# Reshaping a nanobody against dynein regulatory complex protein 8-like

The target is dynein regulatory complex protein 8-like from Cydia, possibly a single domain of it.

Target sequence: MAKNEPKIQANNDMEKKIMEEFEVFDHSGKQVVDVREIGTILRSLGCCPTEAEVQEVILATENKEATGNIPLSNFLPYMCKVLMEHR

Starting nanobody (VHH): QVQLVESGGGSVQAGGSLRLSCAASGNTYRIFNMGWFRQAPGKEREGVAALTVYNGKTYYADSVKGRFTVSLDNAKNTVYLQMNSLKPEDTALYYCAAGVRVDVDDYLSPSEYDYWGQGTQVTVSA

Backbone model:
Amino acid sequence: MAKNEPKIQANNDMEKKIMEEFEVFDHSGKQVVDVREIGTILRSLGCCPTEAEVQEVILATENKEATGNIPLSNFLPYMCKVLMEHR
Amino acid sequence: QVQLVESGGGSVQAGGSLRLSCAASGNTYRIFNMGWFRQAPGKEREGVAALTVYNGKTYYADSVKGRFTVSLDNAKNTVYLQMNSLKPEDTALYYCAAGVRVDVDDYLSPSEYDYWGQGTQVTVSA
């Protein structure tokens, strides 16, 4: 399923930080990253995830086609929730 | 890994009210969406109300809009369904459901949910 969605913009400092670290790995410029980068992105945000926690992030945020891509539109709300709940 | 337990069902006269509760336990940090579903005898399970944990946005079936309100108590990991102006056609087994995915096409579709309670009966007499 292909959707033309507008680019996401940050509404606060937390979102800005998440988007900045995500952008490092957004090689296509389409606000998506490879699932293999998620562990690194989480560590750059100051998290220390276990392997199981990385897989939970992928399960919750990978595109529905399961093609190995994570859109920012899924990652940003997920990380906002996680960071708000566990400081 | 997530357990859901509904309560608050019962019998009530038409026009009455009931409040259902769904307590979540286990790995509740995984829950991104919560929903209420119902199934009357001989019918398919249908979505009633849902909400997203992230931003509190709510969704309702047309048949219950203005009568039912879904809400969340984050501190207790408990979602509620306030049911007002109940009608005999609201009679059903009501289920709580929880989903782990951020993106959802239809928040009232059972296929979008990963964990289910055993249900609580609501009976509305004419």

The target's site comprises two helical stretches, one bearing Glu56, Leu59 and Ala60, the other Asn74, Pro77, Tyr78, Lys81 and Glu85. Between them, Glu62 to Glu65 lie in a polar loop. Numbering is sequential along each chain and follows no antibody scheme. Every effect on binding described here, like every structure, is computed rather than measured.

## 1. I31D + D103Y

In the starting nanobody, our first working design, Ile31 of CDR1 hydrogen-bonds through its backbone to target Lys81. Asp103 of CDR3 lies against target Lys64 and hydrogen-bonds to Asn74. The candidate ranks far worse. It has no reliable bound model, so neither change can be singled out.

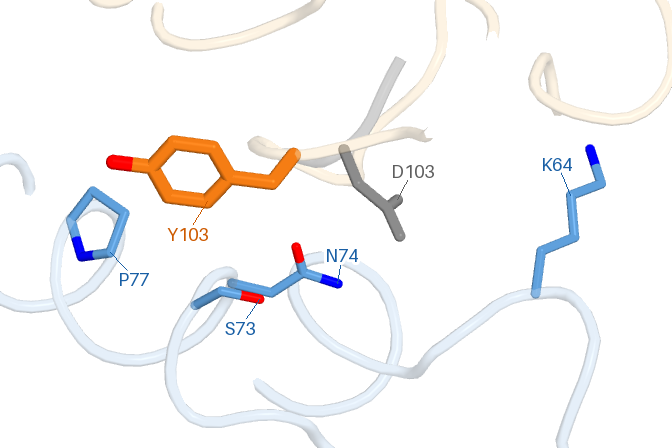
D103Y is shown with the old side chain gray, the new one orange, and target Lys64, Ser73, Asn74 and Pro77 blue. Each close-up shows one of several predicted models, with close polar atoms joined by dashes; the description keeps to bonds found in a majority of the models.

## 2. Y29Q + Y54G

Tyr29 in CDR1 rests against target Glu56 and hydrogen-bonds to it, while its backbone bonds to Lys81. Tyr54 in CDR2 covers target Pro77 and Cys80. This pair underperforms badly in silico and cannot be placed with confidence. Removing two rings may cost too much contact surface.

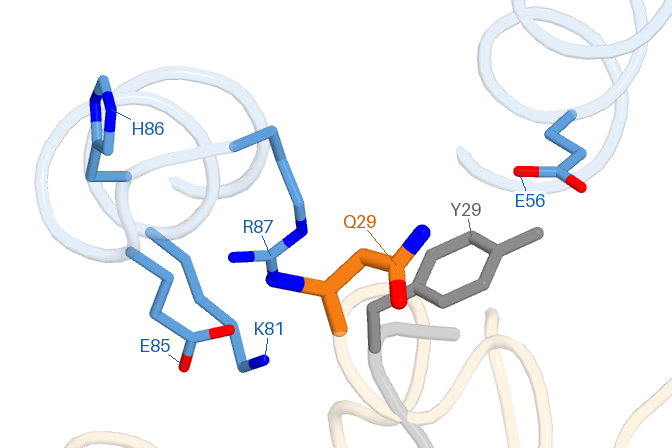
Y29Q beside target Glu56, Lys81 and Glu85.

## 3. Y29Q + F32Y

The change at Tyr29, partner of target Glu56, now accompanies a hydroxyl added to Phe32, which sits on target Pro77, Tyr78 and Lys81. Predicted binding is much weaker. With the pose uncertain, one guess is that glutamine cannot reproduce the tyrosine's contact.

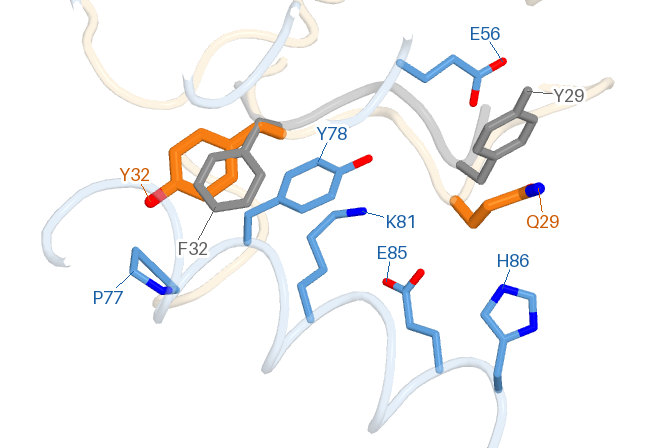
Y29Q and F32Y with target Glu56, Pro77, Tyr78 and Lys81.

## 4. F32I + Y54K

Binder Phe32 and Tyr54 both touch the target helix around Pro77. Replacing them ranks far worse, and no dependable pose emerges. A lysine near target Lys81 could be repelled, though two aromatic contacts are also at stake.

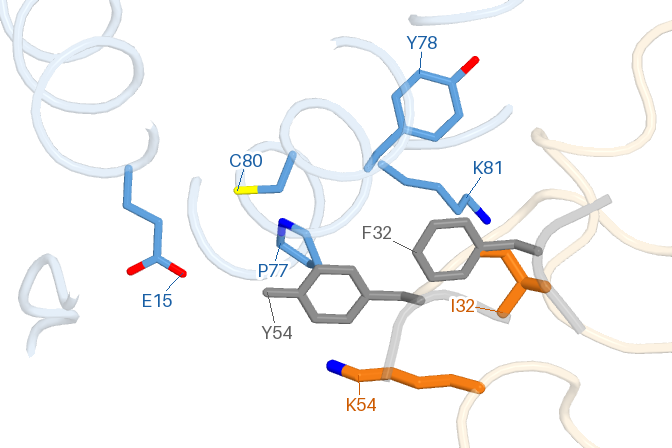
F32I and Y54K near target Pro77, Tyr78, Cys80 and Lys81.

## 5. V100Q + V102W

In CDR3, Val100 touches target Leu59, while Val102 nestles against Asn74, Pro77 and Tyr78 and shares a backbone hydrogen bond with Ala60. The candidate is predicted to bind much more weakly. Its placement is unresolved, but tryptophan is plausibly too large for the valine's space.

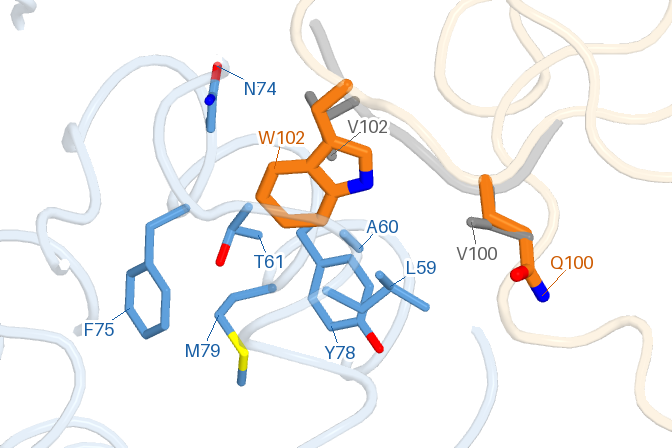
V100Q and V102W laid onto the earlier pose, with target Leu59, Ala60, Asn74 and Tyr78.

## 6. I31M + D103N

These changes alter binder Ile31, backbone-bonded to target Lys81, and neutralize Asp103, which meets target Lys64 and Asn74. The result ranks worse. Met31 only grazes Lys81, as Asn103 does Asn74. Binder Tyr29 leaves target Glu56 for Glu85, and Arg101 loses its bond to the target's Glu62 backbone. A new hydrogen bond from Tyr54 to target Glu15 apparently fails to compensate.

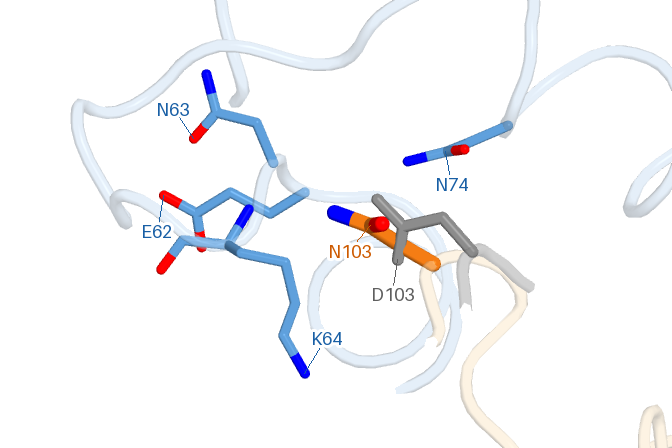
D103N with target Glu62, Asn63, Lys64 and Asn74.

## 7. Y54T + V102Q

Binder Tyr54 and Val102, both in contact with target Pro77, give way to polar, nonaromatic residues. In silico the candidate underperforms by a wide margin, with no trustworthy pose. Burying an amide in place of valine may be costly.

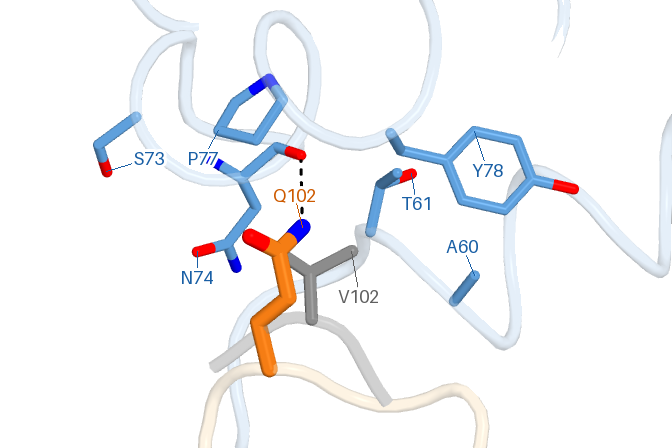
V102Q among target Ala60, Asn74, Pro77 and Tyr78.

## 8. Y29E + Y54F

Tyr29, next to target Glu56, becomes acidic, and Tyr54, over target Pro77 and Cys80, loses its hydroxyl. Binding is predicted to be far weaker. No clear pose is available, but repulsion between the new glutamate and Glu56 is a reasonable suspect.

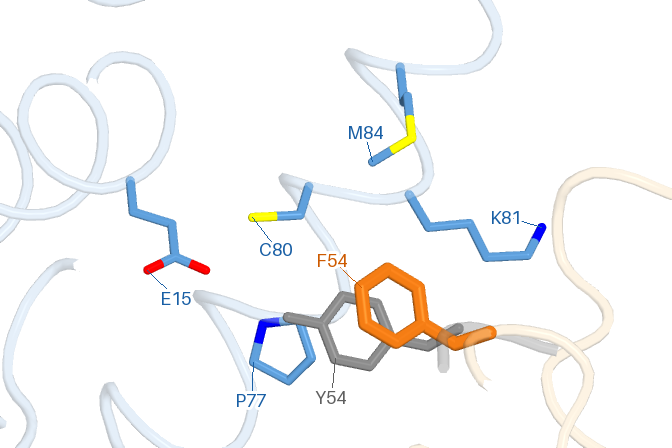
Y54F near target Glu15, Pro77, Cys80 and Lys81.

## 9. R101F + E112Y

In CDR3, Arg101 hydrogen-bonds to the target backbone at Leu59 and Glu62, and Glu112 forms a salt bridge with target Lys64. The aromatic pair ranks far worse and leaves the binding mode uncertain. The likely trouble is that a phenyl ring cannot donate those bonds and tyrosine lacks the charge.

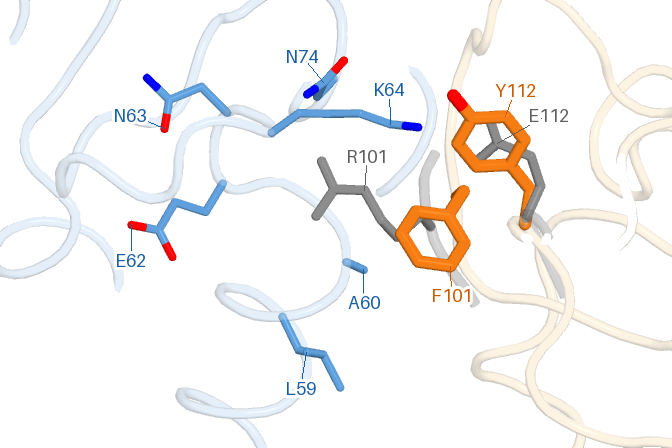
R101F and E112Y overlaid on the earlier pose, with target Leu59, Glu62 and Lys64.

## 10. V100L + D103Q

Val100, on target Leu59, grows by one carbon, and Asp103, by target Lys64 and Asn74, becomes a longer, neutral amide. This candidate is predicted to bind more tightly and becomes the working design.

Gln103 keeps both contacts and adds hydrogen bonds to the target's Lys64 backbone and to Glu65. Leu100 merely brushes target Ala60, and Arg101 loses its bond to target Glu62. Glutamine's reach into the loop seems the likelier benefit, although the changes are not separated.

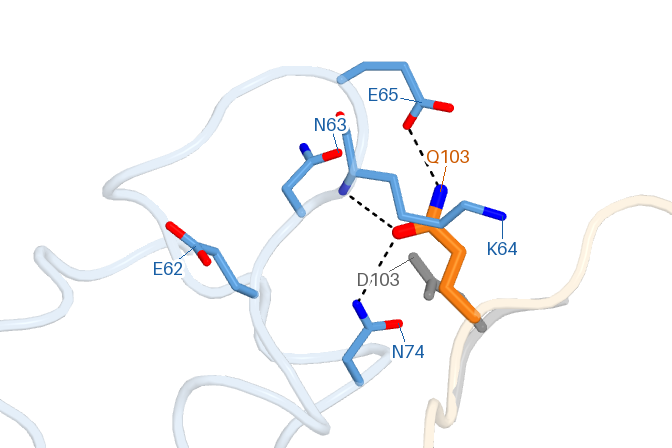
D103Q with target Lys64, Glu65 and Asn74.

## 11. I31L + Y54E

In the new working design, Ile31 only skims target Lys81 and Tyr54 rests on target Pro77. Changing both underperforms heavily in silico. Leu31 stays marginal, and Glu54 finds no lasting partner. Binder Tyr29 picks up target Glu85, while Arg101 comes close to the like-charged target Lys64. A carboxylate is probably a poor match for proline's nonpolar ring.

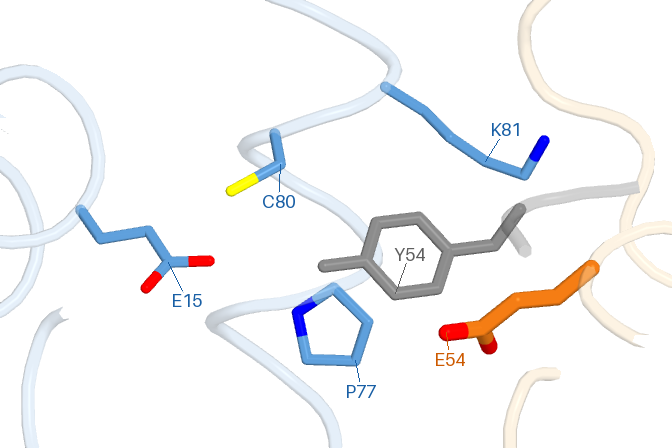
Y54E with target Glu15, Pro77, Cys80 and Lys81.

## 12. F32V + N55D

Phe32 spans target Pro77, Tyr78 and Lys81, whereas Asn55 in CDR2 has no consistent target contact. The candidate outperforms the working design in silico, and both changes are carried forward. Val32 touches only Tyr78 and Asp55 remains unengaged, so the contacts do not explain the gain.

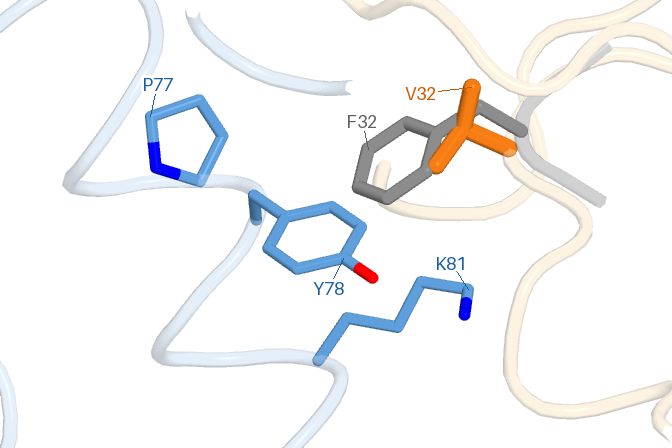
F32V beside target Pro77, Tyr78 and Lys81.

## 13. Y54L + P110V

Tyr54 lies on target Pro77, and Pro110 in CDR3 makes no regular contact with the target. The ranking is essentially unchanged, so the working design stays. Leu54 reaches both Pro77 and Lys81, Val110 engages nothing, and Gln103 loses its bond to target Asn74. Gains and losses may cancel.

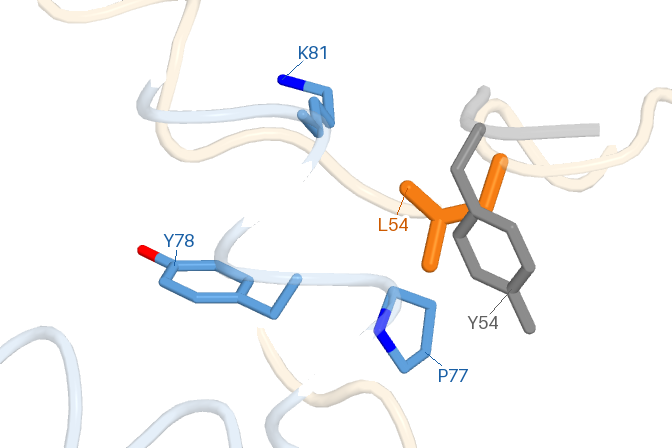
Y54L with target Pro77, Tyr78 and Lys81.

## 14. T52S + Y54L

The same change at Tyr54, over target Pro77, now comes with one at Thr52, a CDR2 residue with no stable target contact. This combination ranks better and becomes the working design. Leu54 again meets Pro77 and Lys81, while Ser52 has no target partner. Since the previous candidate also carries leucine, the accompanying change seems to matter: Ser52 may help the loop settle, or Val110 may mask a benefit.

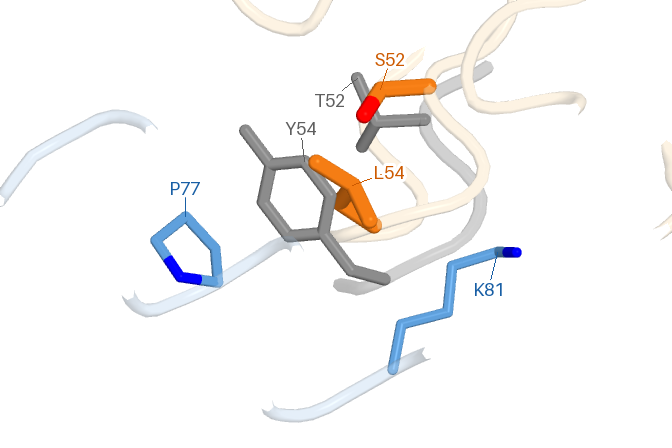
T52S and Y54L with target Pro77 and Lys81.

## 15. Y29R + Q103D

Tyr29 leans on and hydrogen-bonds to target Glu56, and Gln103 bonds to the target's Lys64 backbone and Glu65. Predicted binding weakens. Arg29 forms a salt bridge with Glu56, which also gains a bond from binder Asn27, but the ring's packing is gone. Asp103 holds Lys64 yet loses Glu65, perhaps because the two acids repel.

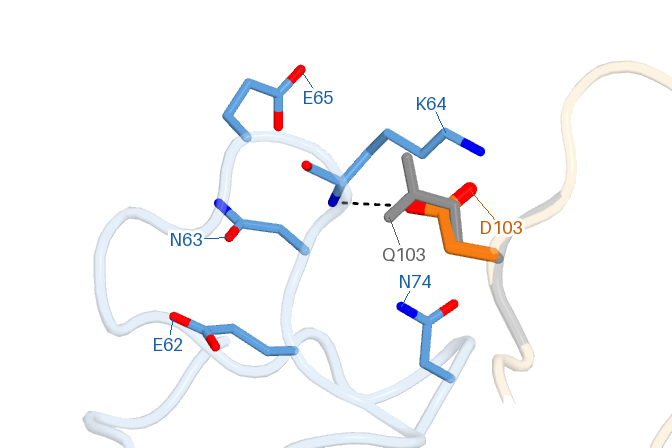
Q103D near target Lys64, Glu65 and Asn74.

## 16. Y29F + R30Y

The CDR1 neighbours Tyr29 and Arg30 both lie against target Glu56. The candidate underperforms in silico. Tyr30 keeps that contact, but Phe29 turns to target Val82 and Glu85, retaining its backbone bond to Lys81. This suggests that the hydroxyl helps hold the ring at Glu56.

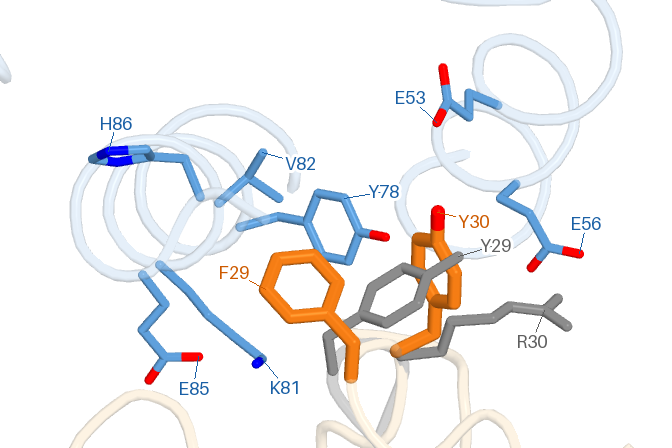
Y29F and R30Y with target Glu56, Lys81, Val82 and Glu85.

## 17. R101W + V102F

Arg101 bonds to the target's Leu59 backbone, and Val102 to that of Ala60 while touching target Asn74 and Tyr78. The substitutions rank far worse, with no convincing pose. Lost hydrogen bonding and crowding between the helices are both plausible causes.

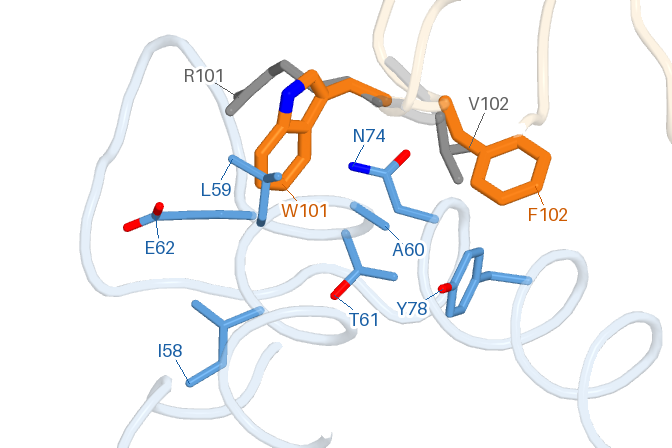
R101W and V102F placed on the earlier pose, with target Leu59, Ala60, Asn74 and Tyr78.

## What the target wants from a binder

The best design is candidate 14, carrying F32V + T52S + Y54L + N55D + V100L + D103Q. It ranks far better than the start, and its interface is modelled with confidence.

Final sequence: QVQLVESGGGSVQAGGSLRLSCAASGNTYRIVNMGWFRQAPGKEREGVAALSVLDGKTYYADSVKGRFTVSLDNAKNTVYLQMNSLKPEDTALYYCAAGLRVQVDDYLSPSEYDYWGQGTQVTVSA

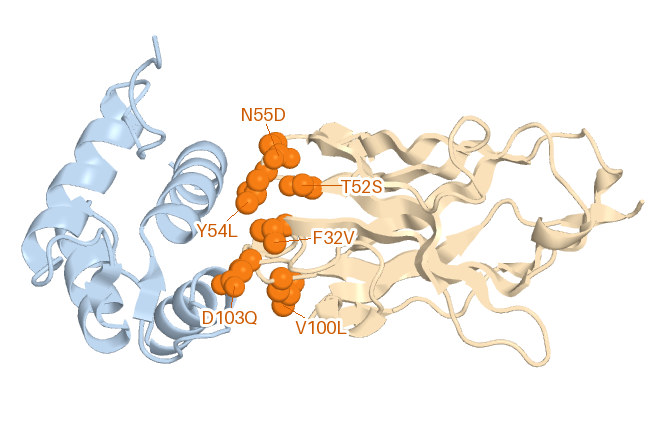
The final complex, with the target pale blue, the binder pale orange and side chains that differ from the start as orange spheres.

Because the changes come in pairs, preferences at single positions are inferences. Along the helices, the predictions favor tyrosine at binder position 29, offering both ring and hydroxyl to target Glu56, with Arg30 alongside. They also favor modest aliphatic side chains, binder Val32, Val53, Leu54 and Val102, over the target's Pro77, Tyr78 and Lys81 patch.

Around the target loop, they favor polar partners. Binder Arg101 and the Val102 backbone hydrogen-bond to the target's main chain, a neutral Gln103 reaches Lys64 and Glu65, and the binder's acidic Asp105 and Glu112 pair with Lys64.

The predictions argue against large rings or an amide at binder position 102, charge at 54, replacing Tyr29, and exchanging the charged CDR3 contacts for aromatics.